How does a small protein grip a surface that offers an exposed strand edge, a greasy helix face and a rim of charged side chains? It must pair with the backbone, cover the hydrocarbon and repay any polar group it strips of water. That is the problem posed by this site on adenylyl-sulfate kinase from a Deltaproteobacteria bacterium. Every structure and binding outcome here is computed, and none is measured.

Target sequence: MDVADAIAARLGVRRVPTETLDGRTPGIEALRGDGVAGRVAFVASTLARHGVATVVAVPADRRADREHARTLLERMIEVYVRSAGGVPRPGYEPPERPEVEIVAPEPGGVDRTLRTLEILKLLPPGGDTPYSEEEEREVLRRLKGFGYV

Starting minibinder: MDENLLFRIRYQGYSIQIYKDPDDPDYVYIVIEDDDGNEFVERVPGDESAFDEAVAIVDELARREAARRR

Structure prediction before any mutation:
Amino acid sequence: MDVADAIAARLGVRRVPTETLDGRTPGIEALRGDGVAGRVAFVASTLARHGVATVVAVPADRRADREHARTLLERMIEVYVRSAGGVPRPGYEPPERPEVEIVAPEPGGVDRTLRTLEILKLLPPGGDTPYSEEEEREVLRRLKGFGYV
Amino acid sequence: MDENLLFRIRYQGYSIQIYKDPDDPDYVYIVIEDDDGNEFVERVPGDESAFDEAVAIVDELARREAARRR
Repeated sequence: MDVADAIAARLGVRRVPTETLDGRTPGIEALRGDGVAGRVAFVASTLARHGVATVVAVPADRRADREHARTLLERMIEVYVRSAGGVPRPGYEPPERPEVEIVAPEPGGVDRTLRTLEILKLLPPGGDTPYSEEEEREVLRRLKGFGYV
Repeated sequence: MDENLLFRIRYQGYSIQIYKDPDDPDYVYIVIEDDDGNEFVERVPGDESAFDEAVAIVDELARREAARRR
């Protein structure tokens, strides 16, 4: 949740059209359950055709479901956030090869995630917002890690 | 458990890992591994340039690997 909110805020500062799908999203309950990652990926693929990035923070415990979701998307970045020494909640299957792993609470993790998107050519380098460093540091200080698809 | 690990990505077939130095908070270790278990370790100042330096090292390793396969 907090990492996803920070990523979405940073994309907004760079004026990337962004939609967040999480527990606050109206109608999200229609997507939950077995196969949730695949259904969310379908929504994300539709948004991507219209130039909208999707930040997803909906629990999807099964690794196989998340891997199926990858097959439905041109690009999917899985960000795995964990605590140092933390134990995954029951039923959650940690990803074997997430694109990004953040060990919370680490204040630079969101910055490095955005930089990763830049080097993978998914986000323009340098952004459009040259004055945001102090604001971004404030947002990052408020962030907390959580489990994520 | 990796108590000192801060961040990890996969990039161009390499793993880039950043660890805090438990003895000096001004430094981090960058660790770069390939799929064969070969490993590069460097201790650098823990400022924002550490990640960019790790990326530059991987870019160079990938370039050399591509040249070898031709």

The binder's first strand pairs with the target's Glu99, Glu101 and Val103, while its first helix meets the target's Arg112, Arg115 and Ile119. Each mutant is built on and compared with the current lead, initially this starting design. Changed residues always belong to the binder, and the partners they touch belong to the target.

What does F40Y do, given that Phe40, in the fourth strand, has no steady partner?

Prediction: It is neutral. Tyr40 finds no partner either, so its hydroxyl probably has little to influence.

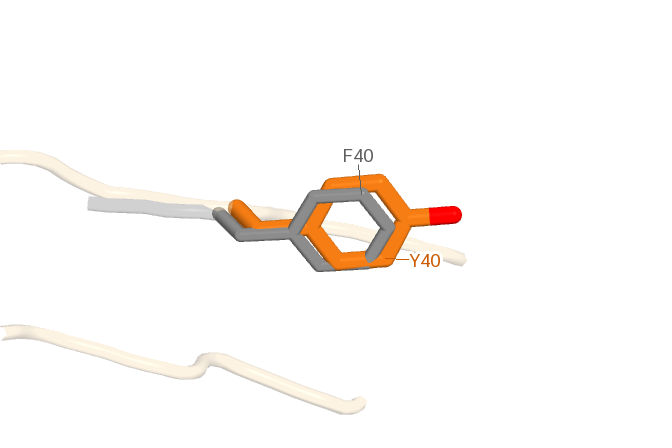
F40Y is shown with no target residue near enough to draw, in a scheme where old side chains are gray, new ones orange and target residues blue. These views use one predicted model apiece and draw its polar contacts as dashes; the discussion ignores those that don't recur across predictions.

What about F7L/R10Q/D35N/F51Q? In the first strand, Phe7 rests against Val100, Ile102, Gly109 and Arg112, and Arg10 lies against the like-charged Arg97. Loop residue Asp35 pairs with Arg97, and helical Phe51 touches Arg112 and Arg115.

Prediction: Binding is impaired, and the model cannot place the binder reliably. Removing two rings and a charge pair could outweigh any relief from repulsion.

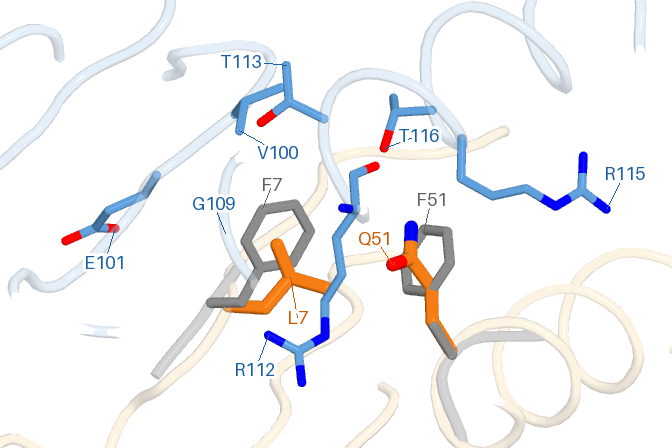
F7L and F51Q are overlaid on the earlier pose near Val100, Gly109, Arg112 and Arg115.

How does L5A/Y11F fare, when loop residue Leu5 touches Val103 and strand residue Tyr11 touches Ile119 and Leu120?

Prediction: It is strongly deleterious, with no dependable pose. Alanine offers less surface and phenylalanine lacks a hydroxyl, but their effects cannot be separated.

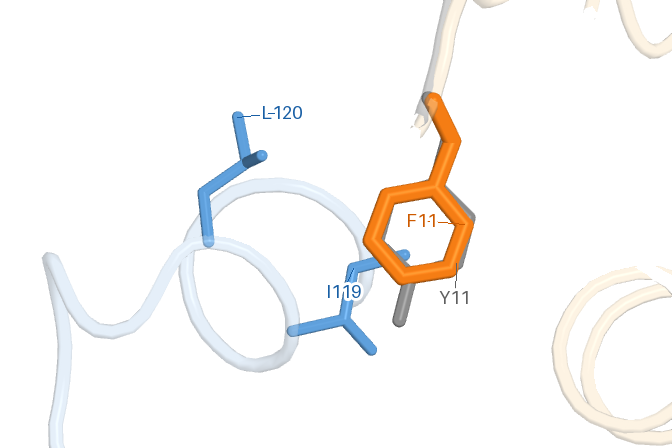
Y11F is overlaid on the earlier pose beside Ile119 and Leu120.

What follows from F7M/I9L/R10K/Y11W? These first-strand changes affect the Phe7, Arg10 and Tyr11 contacts above, plus Ile9 against Val100 and Thr116.

Prediction: The mutant is far less likely to bind, and its placement is uncertain. Each change keeps its broad chemical class, which suggests that shape matters along this strand.

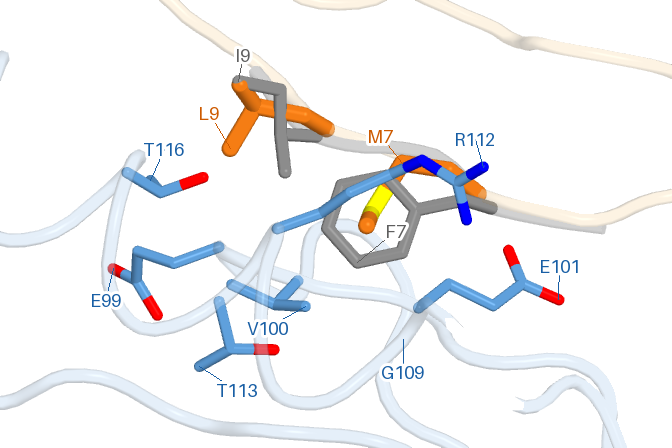
F7M and I9L are overlaid on the earlier pose near Val100, Arg112 and Thr116.

What happens with E48L/F51Y? Loop residue Glu48 has no steady partner, while Phe51 lies against Arg112 and Arg115.

Prediction: Binding is diminished. No reliable pose emerges to explain why, though losing an acid near two arginines may contribute.

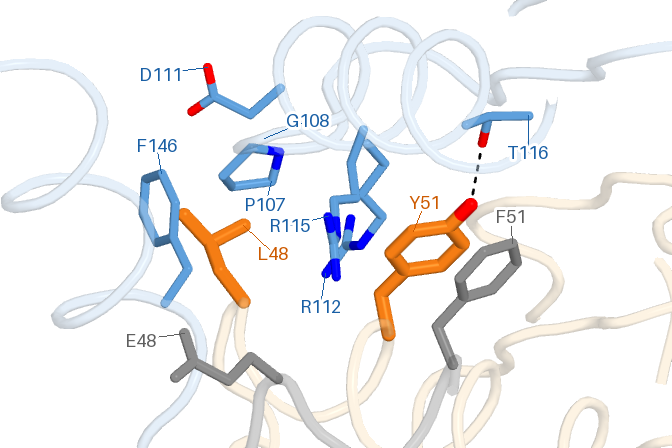
F51Y and E48L appear near Asp111, Arg112 and Arg115.

What does D52N do to a helix position that forms a salt bridge with Arg115?

Prediction: It improves binding and becomes the current lead. Asn52 hydrogen-bonds to Arg115 and the Pro130 backbone, and the pose shifts, letting the binder's Glu42 and Glu53 pair with the target's Arg142. An amide can donate as well as accept hydrogen bonds, which may favor this arrangement.

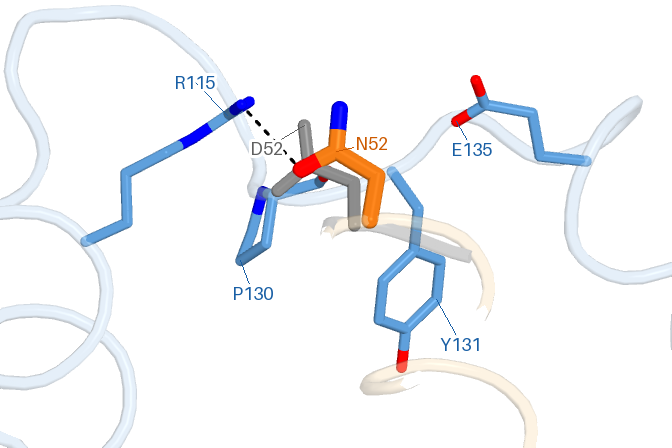
D52N appears near Arg115, Pro130 and Tyr131, with the old binder overlaid on the new pose.

How does R10Y/A56R compare, with Arg10 beside Arg97 and helical Ala56 now against Tyr131?

Prediction: It is beneficial, and both changes are carried forward. Tyr10 lies against Arg97, Arg56 touches Tyr131 and makes a backbone hydrogen bond with it, and the Asp35 salt bridge returns. Replacing repulsion with a ring against a cation plausibly helps, although neither change is tested alone.

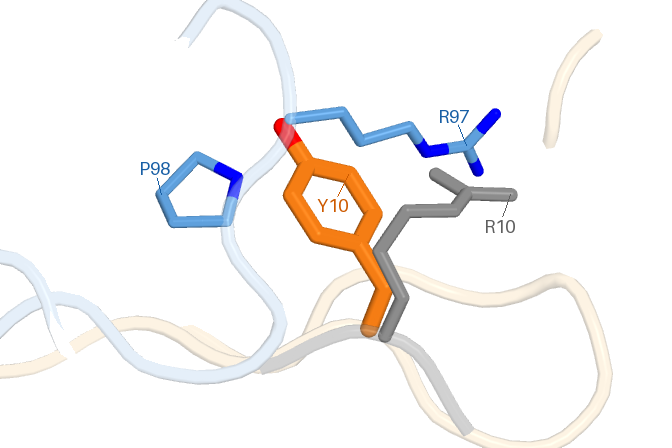
R10Y appears beside Arg97 and Pro98.

What about F40Y/S49E, now that Phe40 touches Phe146, while helical Ser49 has no steady partner?

Prediction: The pair is neutral and is not kept. Neither new residue holds a contact and the Asp35 bridge lapses, suggesting that this pose can spare both it and the Phe146 contact.

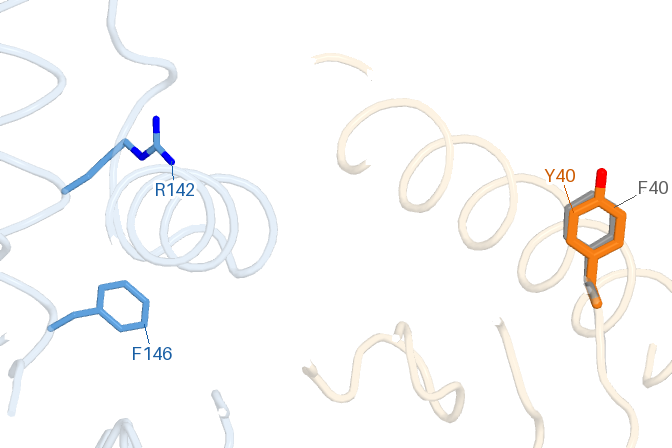
F40Y appears near Arg142 and Phe146.

And F40Y/E48D, which alters the same Phe146 contact and shortens the unpartnered Glu48?

Prediction: This too is neutral, so the current lead stands. Neither replacement engages the target steadily, consistent with both being peripheral in this pose.

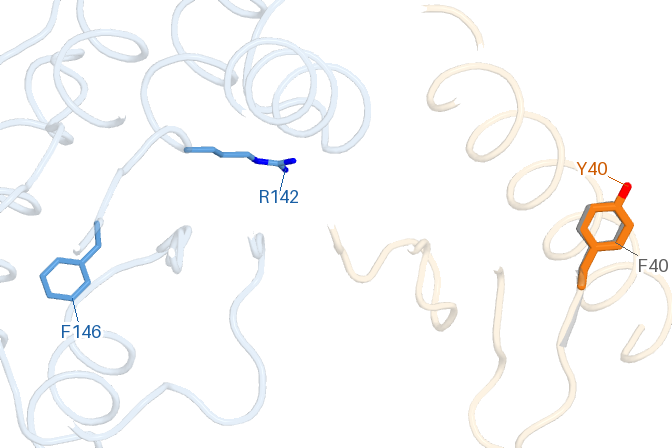
F40Y is drawn with Arg142 and Phe146.

What results from F7Y/R56Q, when Phe7 sits between the target's strand and helix and Arg56 holds Tyr131?

Prediction: It greatly impairs binding, leaving no trustworthy pose. The added hydroxyl, the lost arginine or their combination could be responsible.

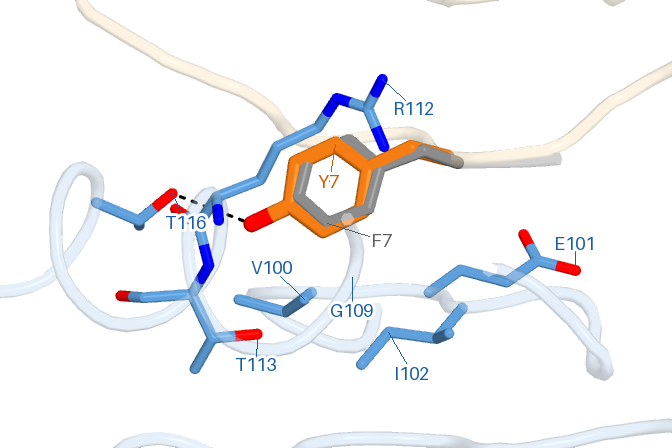
F7Y appears among Val100, Ile102, Gly109, Arg112 and Thr113.

How does L6F/Y11F/E42F/E60L fare? Strand residue Leu6 pairs with the Val103 backbone and touches Glu106, Tyr11 touches Ile119 and Leu120, and fourth-strand Glu42 pairs with Arg142. Helical Glu60 lies against Val139, Leu140 and Leu143, near the like-charged Glu136.

Prediction: It boosts binding and becomes the current lead. Phe6 keeps its contacts and adds Arg112, while Phe11 settles against Glu99, Thr116, Leu117 and Leu120. Phe42 and Leu60 have no steady partners, but the binder's Glu48 reaches Arg112 and Tyr10 hydrogen-bonds to Arg97. Better ring packing is a plausible cause, yet Y11F also appears in the deleterious L5A/Y11F, so context evidently matters.

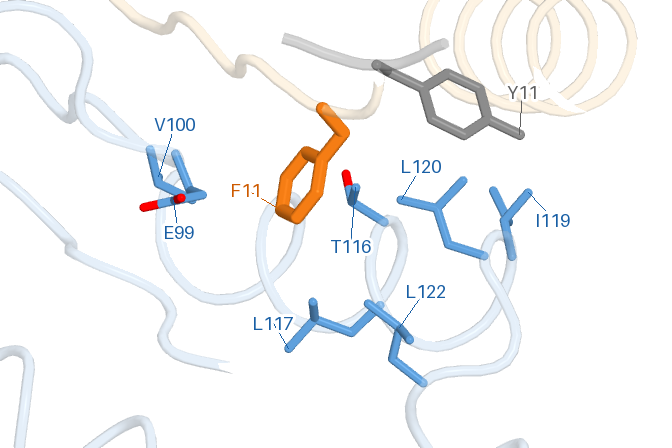
Y11F appears among Glu99, Thr116, Leu117, Ile119 and Leu120.

What does F11L/E48L do, given those Phe11 contacts and the salt bridges Glu48 now makes with Arg112 and Arg115?

Prediction: It is highly unfavorable. Leu11 retains only Leu120, Leu48 merely grazes Arg112, and the binder's Tyr10 and Asp35 release Arg97. Reduced packing and lost charge pairing probably both contribute.

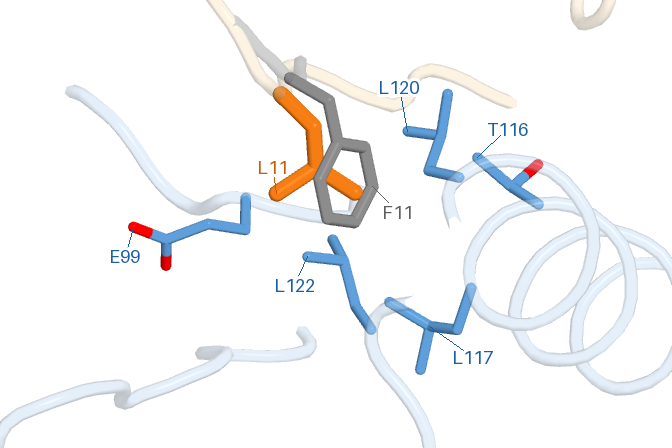
F11L appears near Thr116, Leu117 and Leu120, with the old binder overlaid on the new pose.

What about K20R/E48T, where second-strand Lys20 brushes Glu106 and Glu48 bridges the two arginines?

Prediction: Binding is sharply diminished. Arg20 only skims Pro105, Thr48 has no steady partner, and the binder's Tyr10, Phe11 and Val55 each lose a contact. The missing carboxylate is the likelier cause, since position 20 hardly engages the target.

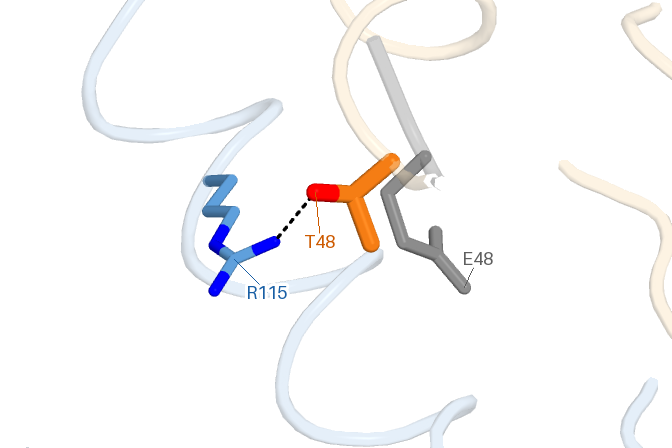
E48T appears near Arg115, with the old binder overlaid on the new pose.

How does F6W/F51Q compare, when both phenylalanines lean on Arg112 and Phe6 also meets Val103 and Glu106?

Prediction: It is much less likely to bind, and the model settles on no clear pose. Enlarging one ring while removing the other may spoil the fit around Arg112.

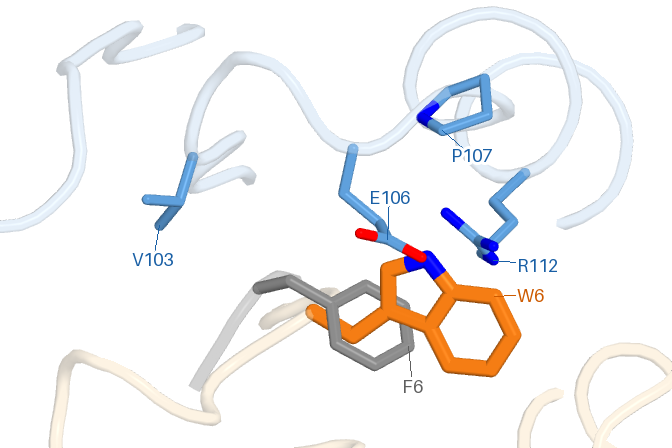
F6W is overlaid on the earlier pose near Val103, Glu106 and Arg112.

What follows from L5I/F6W/Y10L/E48Q? Leu5 now only brushes Arg82, Glu101 and Val103, while Phe6 touches Glu106 and Arg112, Tyr10 holds Arg97, and Glu48 pairs with Arg112 and Arg115.

Prediction: It is severely deleterious, with no credible placement. Three arginine partners change together, so no single loss can be blamed.

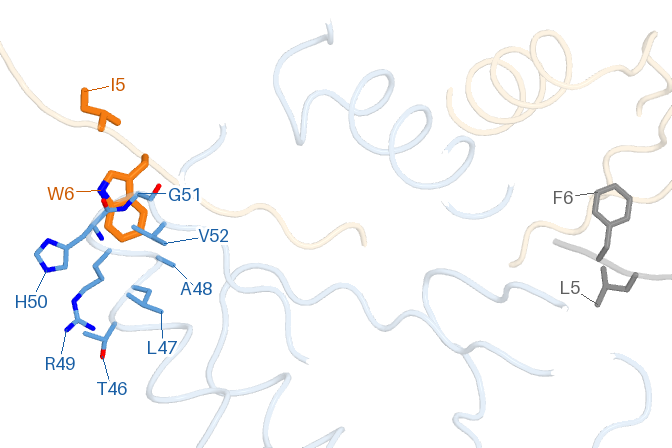
F6W and L5I are overlaid on the earlier pose, with target residues Thr46 through Val52 drawn.

What does F6Y alone do to the ring that lies against Glu106 and Arg112?

Prediction: It impairs binding. Tyr6 keeps the Val103 backbone bond and Glu106 but loses Arg112, and packing by the binder's Tyr10, Phe11 and Val55 thins. The hydroxyl may unseat the ring without gaining a hydrogen bond.

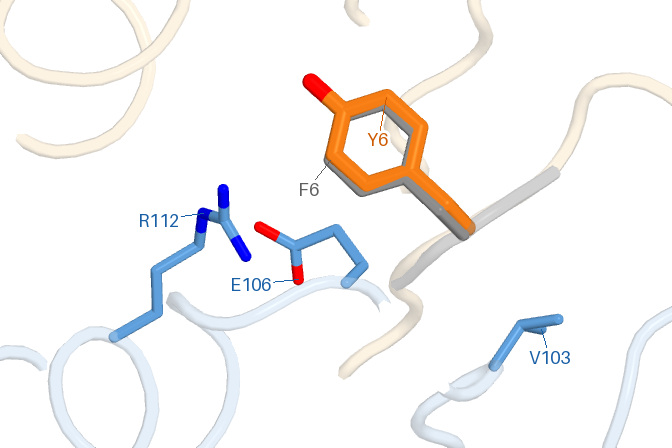
F6Y appears beside Val103, Glu106 and Arg112.

How does F7Y/Y10W/K20R/D59S fare? Phe7 sits among Val100, Ile102, Gly109 and Arg112, Tyr10 holds Arg97, Lys20 brushes Glu106, and helical Asp59 touches Leu120.

Prediction: It is neutral and is not adopted. Tyr7 keeps its packing and hydrogen-bonds to Thr113, and Trp10 covers Arg97 and Pro98, while Arg20 and Ser59 make only glancing contacts. The binder's Arg8 loses its Glu101 salt bridge and Phe11 loses some packing, so gains and losses may cancel. Tyr7 can thus be accommodated, despite the F7Y/R56Q result.

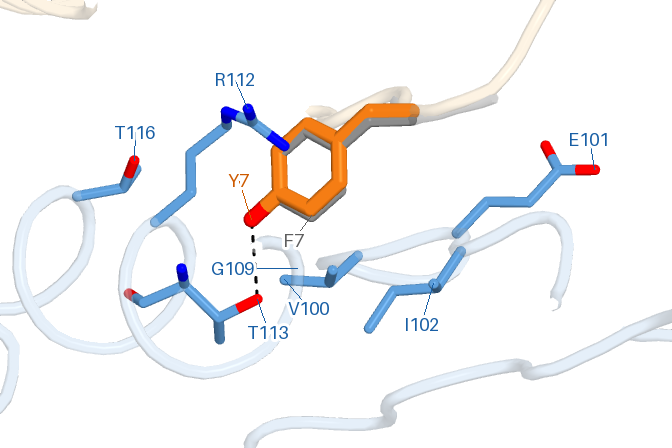
F7Y is drawn with Val100, Ile102, Arg112 and Thr113.

What happens when D35E lengthens the loop acid that pairs with Arg97?

Prediction: It is unfavorable. Glu35 holds no steady contact, and the binder's Phe11 and Val55 lose packing, though Tyr10 gains some on Glu99. The longer chain may misplace the charge, but the bridge lapses harmlessly in F40Y/S49E, so its loss is an incomplete explanation.

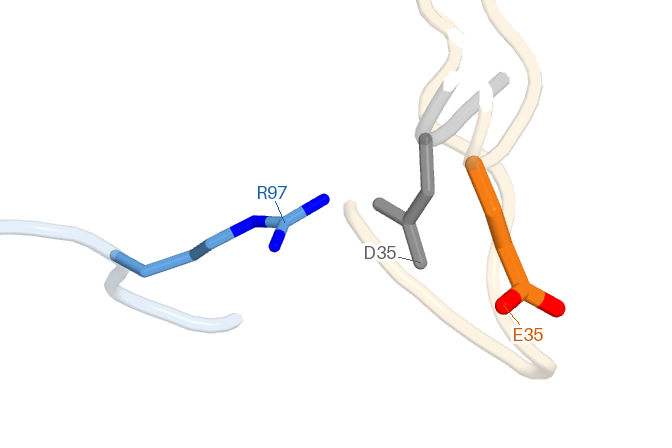
D35E appears near Arg97.

What results from F7L/Y10K/N52A/R63Y? Phe7 and Tyr10 make the contacts just described, Asn52 hydrogen-bonds to Arg115 and touches Ile119, and helical Arg63 grazes Lys121.

Prediction: Binding is greatly diminished, and no reliable pose remains. Two rings and an amide are gone, and a positive charge returns near Arg97, any of which could contribute.

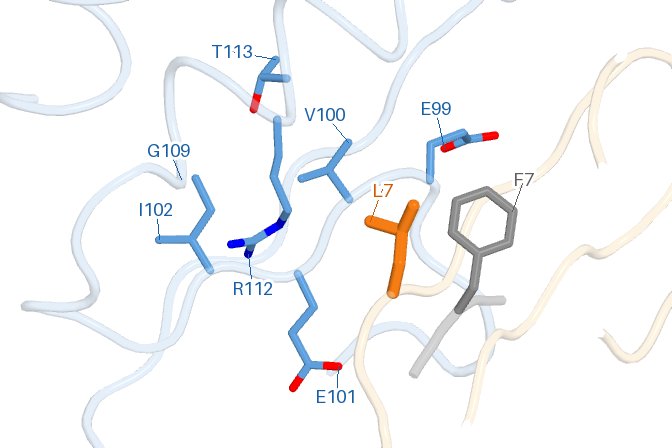
F7L appears among Val100, Ile102, Gly109 and Arg112.

The best design overall carries L6F/R10Y/Y11F/E42F/D52N/A56R/E60L. It is predicted to bind far better than the start, with a confidently modelled interface.

Final sequence: MDENLFFRIYFQGYSIQIYKDPDDPDYVYIVIEDDDGNEFVFRVPGDESAFNEAVRIVDLLARREAARRR

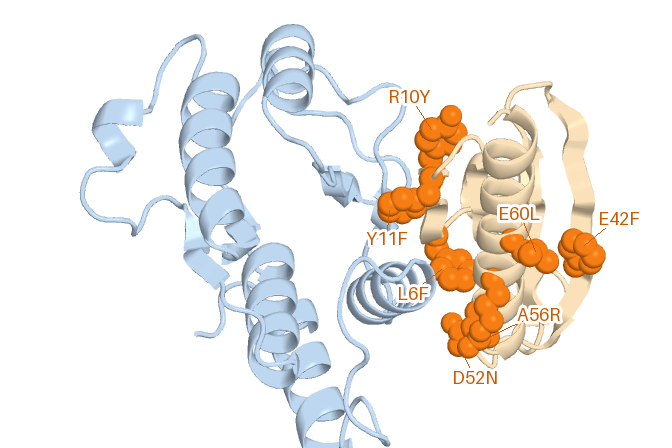
The final complex shows the target in pale blue and the binder in pale orange, with changed side chains as orange spheres.

The predictions favor a binder whose residues 6, 8 and 10 pair with the target's Val103, Glu101 and Glu99 backbone, and whose rings cover the neighboring surface. They favor phenylalanine at 6 against Arg112, an aromatic at 7 between strand and helix, an aromatic at 10 against Arg97, and phenylalanine at 11 against Thr116, Leu117 and Leu120. The binder's Ile9, Phe51 and Val55 complete the packing on the target's helix.

Around the rim, the model prefers Glu48 facing the target's Arg112 and Arg115, Asp35 facing Arg97, and uncharged Asn52 beside Arg115, so an acid is not always the best partner for arginine. Position 40 tolerates either ring tried. Tyrosine at 6 and glutamate at 35 are each unfavorable alone. On evidence from combined changes only, the predictions also advise against tryptophan at 6, a positive charge at 10, removing the acid at 48, and giving up the rings at 7, 10, 11 or 51.